# Shaping a minibinder for an RNA methyltransferase

The target is ribosomal RNA small subunit methyltransferase E from Alphaproteobacteria: MKLDYQFKTRVYNESFLDCNEEISLSVKQSHKLINVLRMKENDDIIIFNNISGEWGAKIKIKKSLIYAECIKKIRDVKKENGPSLIFSPLKQARSDWLIEKATECGVENLFPSLMTRTSVRTINIDRYRSNAIGAAEQTGRLSIPNIEPLRVYEEQIKICEKSNKTIIFCDELRMSPLIKEFNSNLNASDIAIVIGPEGGFDDKERDYVQTNIENLIECSLGPRIYRAETAALIALALFQ

The starting design is a helical minibinder of 79 residues: ESPSEAAERVIQAILRRDADDDDDEIRREAAELIRDDDVSPMQRALLVVGLLLLDGDDESVLEEVAERLAAIAGADDDS

This is the structural model for those sequences.
């Protein structure tokens, strides 16, 4: 009988994973597995990363640290091939939620962007990464999203355009078609969704995309003003 | 029943949050319907959000997302 590994604890680890490799877990991961999840010597876990795939492993406990011995590969590396998201940074709790849910919705690339009306103008990229890892551990996703450095809005859009992505510009103030009215067979990997801050885009930001971006789709998410993380998740869900 | 009709039934069951014993069946049906080409992009989006709601975290924002998606679908575009 084959064991179903979907109910086992999954742990992201950046080390190279191979048969009979012993991988040390961090102090934080070890504490969680031992003291919160109550795991014991020789219990099974799953270890995965973007390079080596997903592996079944046995744990060993030495001095309150966990070492995992990889036994067999369960799944090969698989990219999500999802959309890119260009977004304005949010306060910590809302940011945590957005990164978690975007990861769960299959986002491939996260582009934190400074816009005119961005209220939070710094990011904690390590916390973004930690939230994405946590979401991937809980959802069976085989990769974590790529998280770009914080850049000004126009720079992030240019990077996406140079990668031949179609820019989906979600602006509530334009007479744009509702997003549901697009009957498009666009691949998620070929799009970058732009969500503005809650104060919206300014005229320079709107003019920039209209003047400089050839593969542009302008959409509305409805007549009401949304919270930025709500708008982002709506758009990500629609392009699944 | 057609895939579009099944999707609407499953979406309504999730949004009402029926607290009965068949959450696992609804979750399985939603997962199958998400992959069905005859389900509209809007229905697919609502099914994706519905699965997140069944996982039970941060429900108020997910409920707002579901409400907004339903409004975009045109079921709530009056008033």
């Amino acid at each position: 009988m084959k064991l179903d590994y979907q109910f086992k604890t999954r742990v992201y680890n950046e080390s190279f994973l191979d048969c009979n490799e012993e991988i040390s877990l961090s102090v934080k991961q070890s504490h969680k597995l031992i003291n919160v999840l109550r795991m014991k010597e020789n219990d099974d876990i799953i270890i995965f990363n973007n390079i080596s795939g997903e592996w079944g492993a046995k744990i060993k406990i030495k001095k309150s640290l966990i070492y995992a011995e990889c036994i067999k590969k369960i799944r090969d590396v698989k990219k999500e091939n999802g959309p890119s998201l260009i977004f304005s940074p949010l306060k910590q709790a809302r940011s945590d939620w957005l990164i978690e849910k975007a990861t769960e919705c299959g986002v491939e690339n996260l582009f934190p962007s400074l816009m005119t009306r961005t209220s939070v103008r710094t990011i904690n990229i390590d916390r973004y990464r930690s939230n994405a890892i946590g979401a991937a551990e809980q959802t069976g996703r085989l990769s974590i999203p790529n998280i770009e450095p914080l850049r000004v809005y126009e720079e992030q859009i240019k990077i996406c355009e140079k990668s031949n992505k179609t820019i989906i510009f979600c602006d509530e103030l334009r007479m744009s078609p509702l997003i549901k009215e697009f009957n498009s067979n666009l691949n998620a990997s070929d799009i970058a969704i732009v969500i503005g801050p809650e104060g919206g885009f300014d005229d320079k930001e709107r003019d920039y995309v209209q003047t400089n971006i050839e593969n542009l789709i302008e959409c509305s998410l409805g007549p009401r003003i949304y919270r930025a993380e709500t708008a982002a998740l709506i758009a990500l869900a629609l392009f699944q | 029943e057609s895939p579009s009709e099944a999707a609407e039934r499953v979406i309504q069951a999730i949004l009402r949050r029926d607290a009965d014993d068949d959450d696992d069946e609804i979750r399985r049906e939603a997962a199958e319907l998400i992959r069905d080409d005859d389900v509209s992009p809007m229905q697919r989006a609502l099914l994706v959000v519905g699965l997140l709601l069944l996982d039970g975290d941060d429900e108020s924002v997910l409920e707002e997302v579901a409400e907004r998606l339903a409004a975009i679908a045109g079921a709530d575009d009056d008033s």

The site includes the target's nonpolar L233, I234, A237 and L238, a loop bearing R224, Y226 and R227, and a helical patch with W97, K101 and E104. The starting design cannot be placed on the target with confidence. All structures and binding effects here are computed estimates that only experiments could confirm.

## Helix 4 and the binder's loops

What does R68A, in the binder's helix 4, do? Predicted binding is far stronger. The design now settles into a definite pose, with A68 against the target's Y226 and I234. A long, charged arginine probably cannot fit where a methyl group sits comfortably. This design becomes the running best.

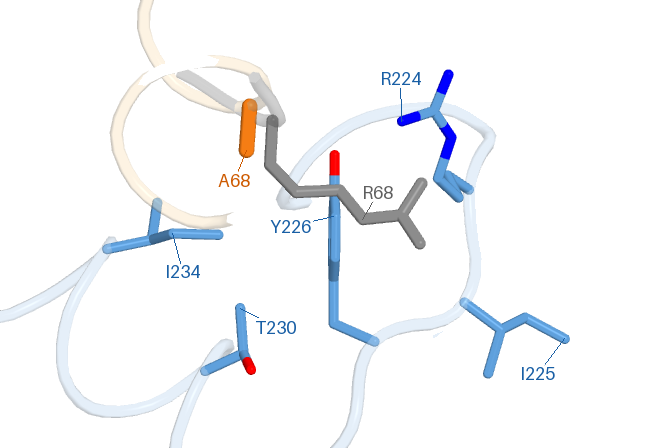
R68A near target Y226, T230 and I234, with the old side chain gray, the new one orange and target residues blue. Dashes in these pictures mark polar contacts in a single prediction; some don't hold up in repeat predictions, and the text doesn't count them.

How does V65L/A68R/L69F, all in helix 4, compare? It comes out far behind in the prediction. In the running best, V65 rests on the target's T230, L233 and I234, and L69 on L238. With all three side chains enlarged, no reliable pose remains. The returning arginine is the natural suspect, though the other replacements may contribute.

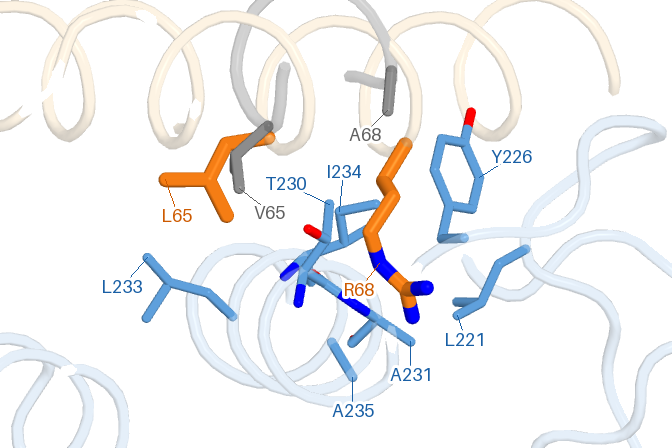
V65L and A68R overlaid on the earlier pose, near target Y226, T230, L233 and I234.

What follows from D57P, in the loop before helix 4? Predicted binding is much weaker. D57 has no lasting target contact, so contacts do not explain why the pose becomes uncertain.

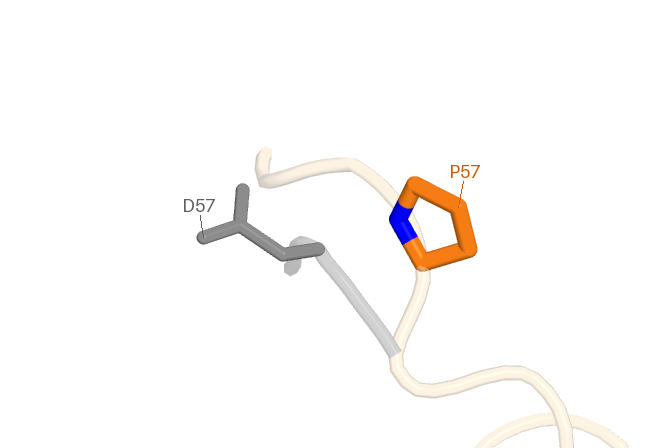
D57P overlaid on the earlier pose, with no target residue close enough to draw.

And D20G/D37E/G56A/E63D, spread across the loops and helix 4? This design comes out ahead in the prediction. None of these positions steadily touches the target before or after, and the binder's D76 loses contact with target K180. The contacts leave the gain unexplained, and no single replacement can be credited. All four are carried forward.

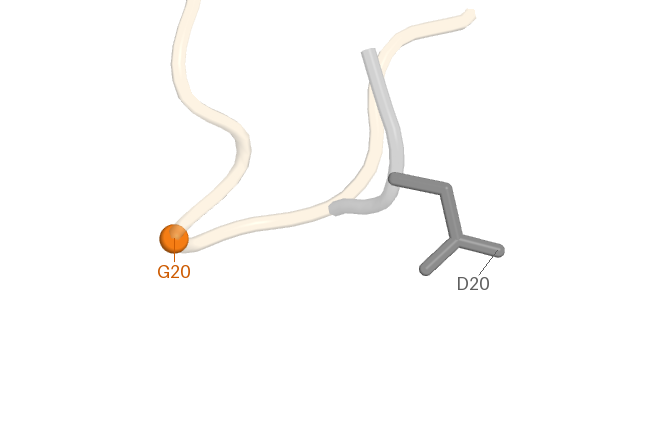
D20G with the old binder overlaid on the new pose and no target residue nearby.

What does D57P do on this new running best? Predicted binding is about the same. Position 57 still has no steady partner, while the binder's I72 picks up target L221. The effect of this proline evidently depends on the surrounding sequence. It is not kept.

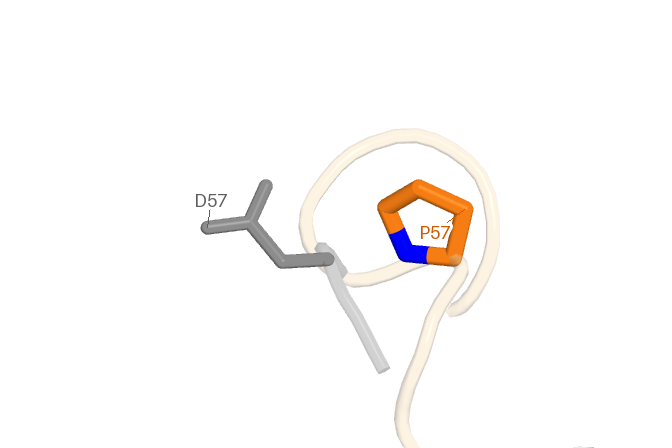
D57P with the old binder overlaid on the new pose, again without nearby target residues.

## Along helices 3 and 4

How does L52R/E59R/A75H/D76E fare? It falls far behind in the prediction, with no dependable pose. In the running best, L52 of helix 3 lies against target E104, and E59 of helix 4 hydrogen-bonds to W97. Farther along, A75 only grazes target L178 and K180, and D76 has no steady partner. Two new arginines near the target's K101 may be unwelcome, but the trial does not isolate them.

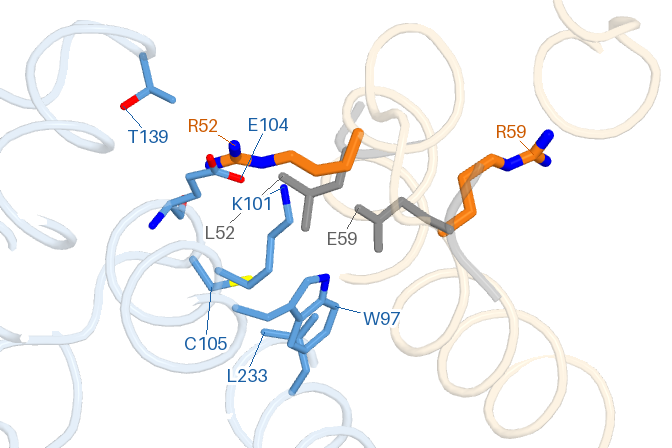
L52R and E59R overlaid on the earlier pose, near target W97, K101 and E104.

Does E67D, in helix 4, matter? Predicted binding hardly changes. E67 only brushes the target's R224, and the shorter aspartate loses that touch at no apparent cost. The running best keeps E67.

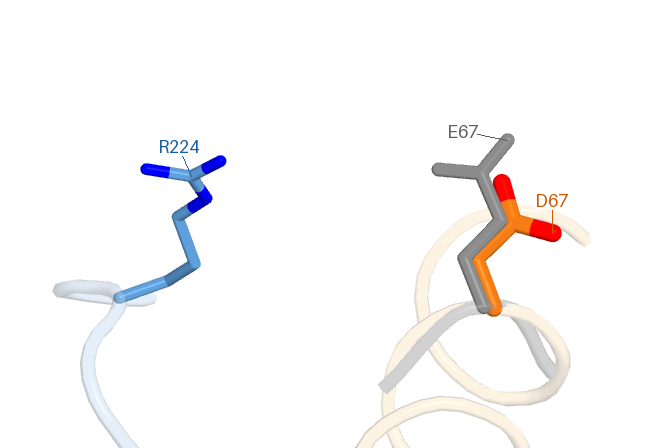
E67D beside target R224.

What about P41V/A45G/L62F/I72A, across both helices? Predicted binding is far weaker, and the binder's placement becomes uncertain. Beforehand, P41 skims target N183, A45 sits on A237 and L238, L62 leans on W97, and I72 meets K180, also through a backbone hydrogen bond. Trimming A45 and I72 removes nonpolar surface, glycine can loosen a helix, and phenylalanine may crowd W97. Any of these could be responsible.

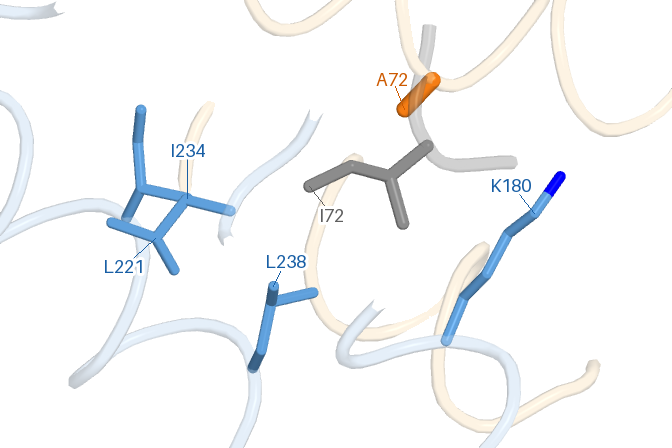
I72A near target K180, L221, I234 and L238.

Where does P41L/A45L/S60A/E64D land? It comes out far behind in the prediction, in a different pose. Both new leucines touch target L238, but position 45 loses A237. A60 grazes R227, while D64 keeps the hydrogen bond to T230 and trades Y226 for R227. Extra bulk on helix 3 or the shorter acid may displace the binder, and the new contacts evidently do not compensate.

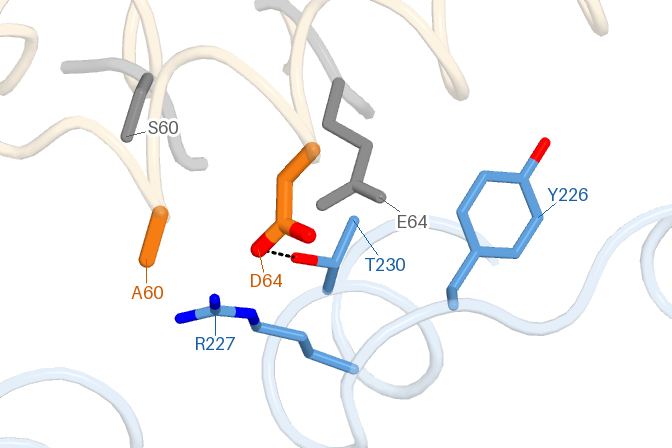
E64D and S60A near target Y226, R227 and T230.

What is the effect of L15A/V48I/S60E, in helices 1, 3 and 4? Predicted binding drops sharply, and no pose can be trusted. Of the original residues, only V48 steadily touches the target, at Q240. Isoleucine may be too large there, or losing L15 may weaken the binder's own core. The trial cannot separate the three replacements.

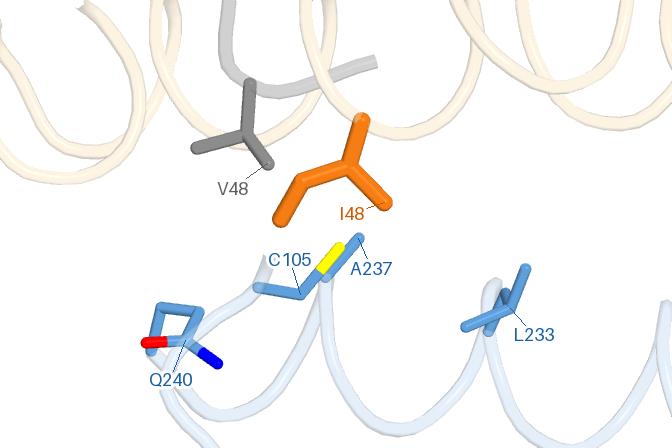
V48I near target C105, L233, A237 and Q240.

## Around the target's K101, R227 and T230

How does L51K/S60E/V65L, in helices 3 and 4, perform? Predicted binding is stronger. Positions 51 and 60 previously lacked steady partners. Now K51 forms a salt bridge with target E104, despite lying near the positive K101, and E60 forms one with R227. L65 keeps T230 but gives up L233 and I234.

The pose shifts as well. The binder's V48 moves from Q240 to A237 and L52 gains K101 and L233, while M42 leaves L238 and A45 leaves A237. The new charge pairs plausibly help, although neither is tested alone. All three replacements join the running best, so S60E and V65L, each seen earlier in a losing combination, are not harmful in every setting.

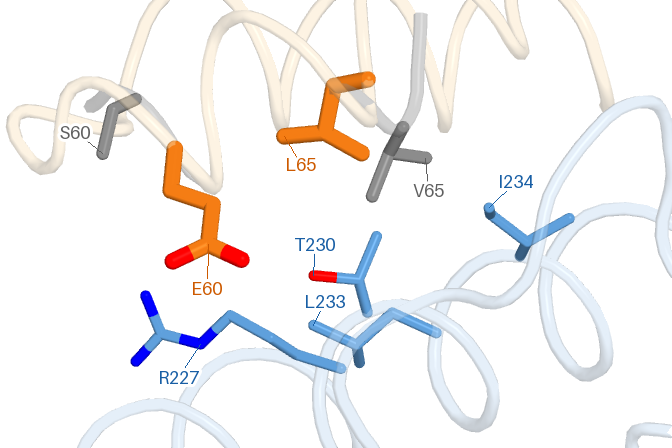
V65L and S60E near target R227, T230, L233 and I234.

What comes of E37K/D55S/E64L/L65V? The design lands far behind in the prediction and has no clear pose. In the running best, the loop residue E37 pairs with target K78, D55 pairs with K101 and lies against W97, and E64 hydrogen-bonds to T230 and the backbone of R227. Reversing one acid and removing two others probably costs more than restoring V65, which served in earlier poses.

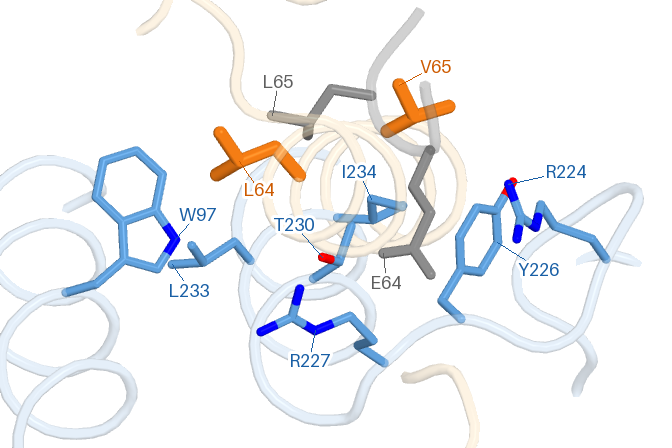
E64L and L65V overlaid on the earlier pose, near target Y226, R227 and T230.

And R35I/P41S/A45V/D55S, in helices 2 and 3? Predicted binding is much weaker, with the placement unresolved. R35 and P41 had only glancing contacts, with target T139 and Q240, whereas A45 rested on L238 and D55 paired with K101. This trial shares D55S with the previous one, suggesting that the salt bridge matters. Still, every replacement of A45 also belongs to a losing design, and neither position is isolated.

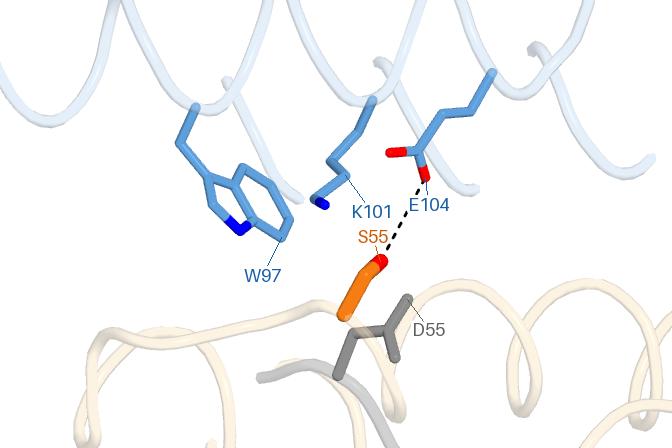
D55S near target W97, K101 and E104.

What does L65Q do on its own? It comes out far behind in the prediction. Leucine rests against target T230, while glutamine hydrogen-bonds to E229 and T230 and touches W97, in a different pose. Since valine and leucine both feature in favored designs, this position seems to need a nonpolar side chain to hold the arrangement. Added hydrogen bonds do not guarantee a gain.

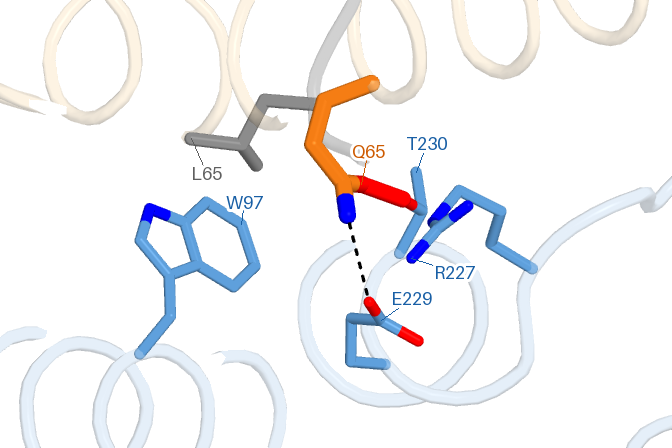
L65Q near target W97, E229 and T230, with the old binder overlaid on the new pose.

## The rim at R224 and F182

How does E67D fare on the present running best? The prediction is essentially level. E67 now forms a salt bridge with target R224, and aspartate preserves it, so either acid seems to serve. E67 stays.

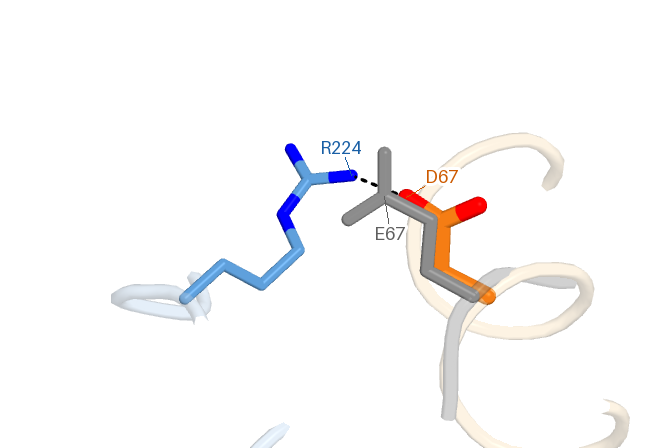
E67D next to target R224.

Does M42L, in helix 3, make a difference? Predicted binding stays about where it was. Methionine has no steady partner in this pose, and leucine reaches target F182. That nonpolar contact appears too peripheral to matter, and the replacement is not kept.

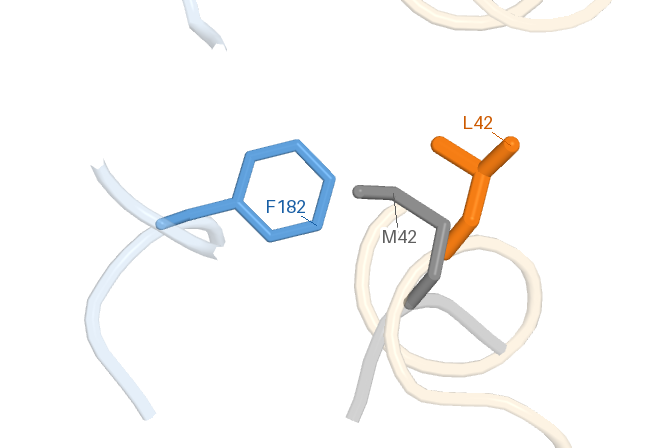
M42L beside target F182.

What about D63N, in helix 4? It comes out neither ahead nor behind in the prediction. Neutralizing the acid loses a faint contact with target R224, while the binder's P41 gains F182. The charge here seems dispensable, and the running best is unchanged.

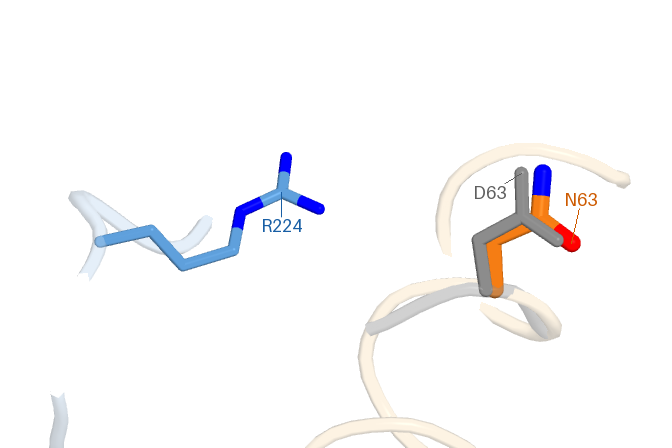
D63N near target R224.

## What this target wants

The best design overall carries D20G/D37E/L51K/G56A/S60E/E63D/V65L/R68A. It has a confidently modelled interface and far stronger predicted binding than the start.

Its sequence is: ESPSEAAERVIQAILRRDAGDDDDEIRREAAELIRDEDVSPMQRALLVVGKLLLDADDEEVLDELAEALAAIAGADDDS

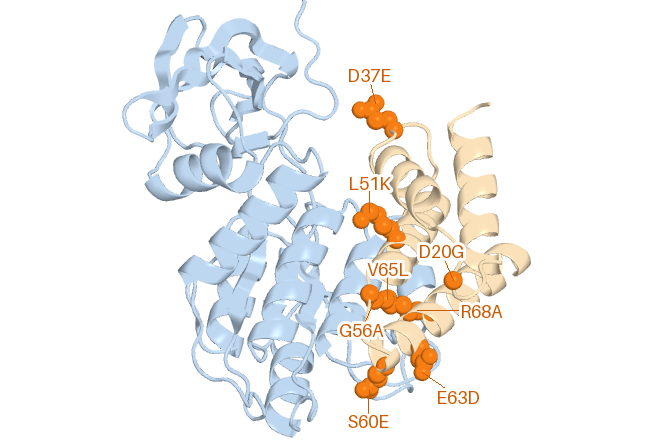
The final complex, with the target pale blue, the binder pale orange and side chains that differ from the start as orange spheres.

The predictions favor a nonpolar center built from the binder's helices 3 and 4. The clearest evidence is for a small residue at 68, against target I234, and a nonpolar one at 65, against T230. Beside them, the binder's A45 and I72 cover L238, V48 meets C105 and A237, and L52 meets K101, C105 and L233, although these positions are varied only in combinations.

Around that center, the favored design matches the target's charges. Binder acids pair with basic residues: E37 with K78, D55 with K101, D58 and E60 with R227, and E67 with R224. The binder's K51 pairs with E104, and E64 hydrogen-bonds to T230 and the R227 backbone. The modest changes tried at binder positions 42, 63 and 67 make little difference.

The predictions argue against arginine at 68 and glutamine at 65. More tentatively, they discourage moving away from alanine at 45, putting arginine at 52 or 59, and removing the acids at 37, 55 and 64.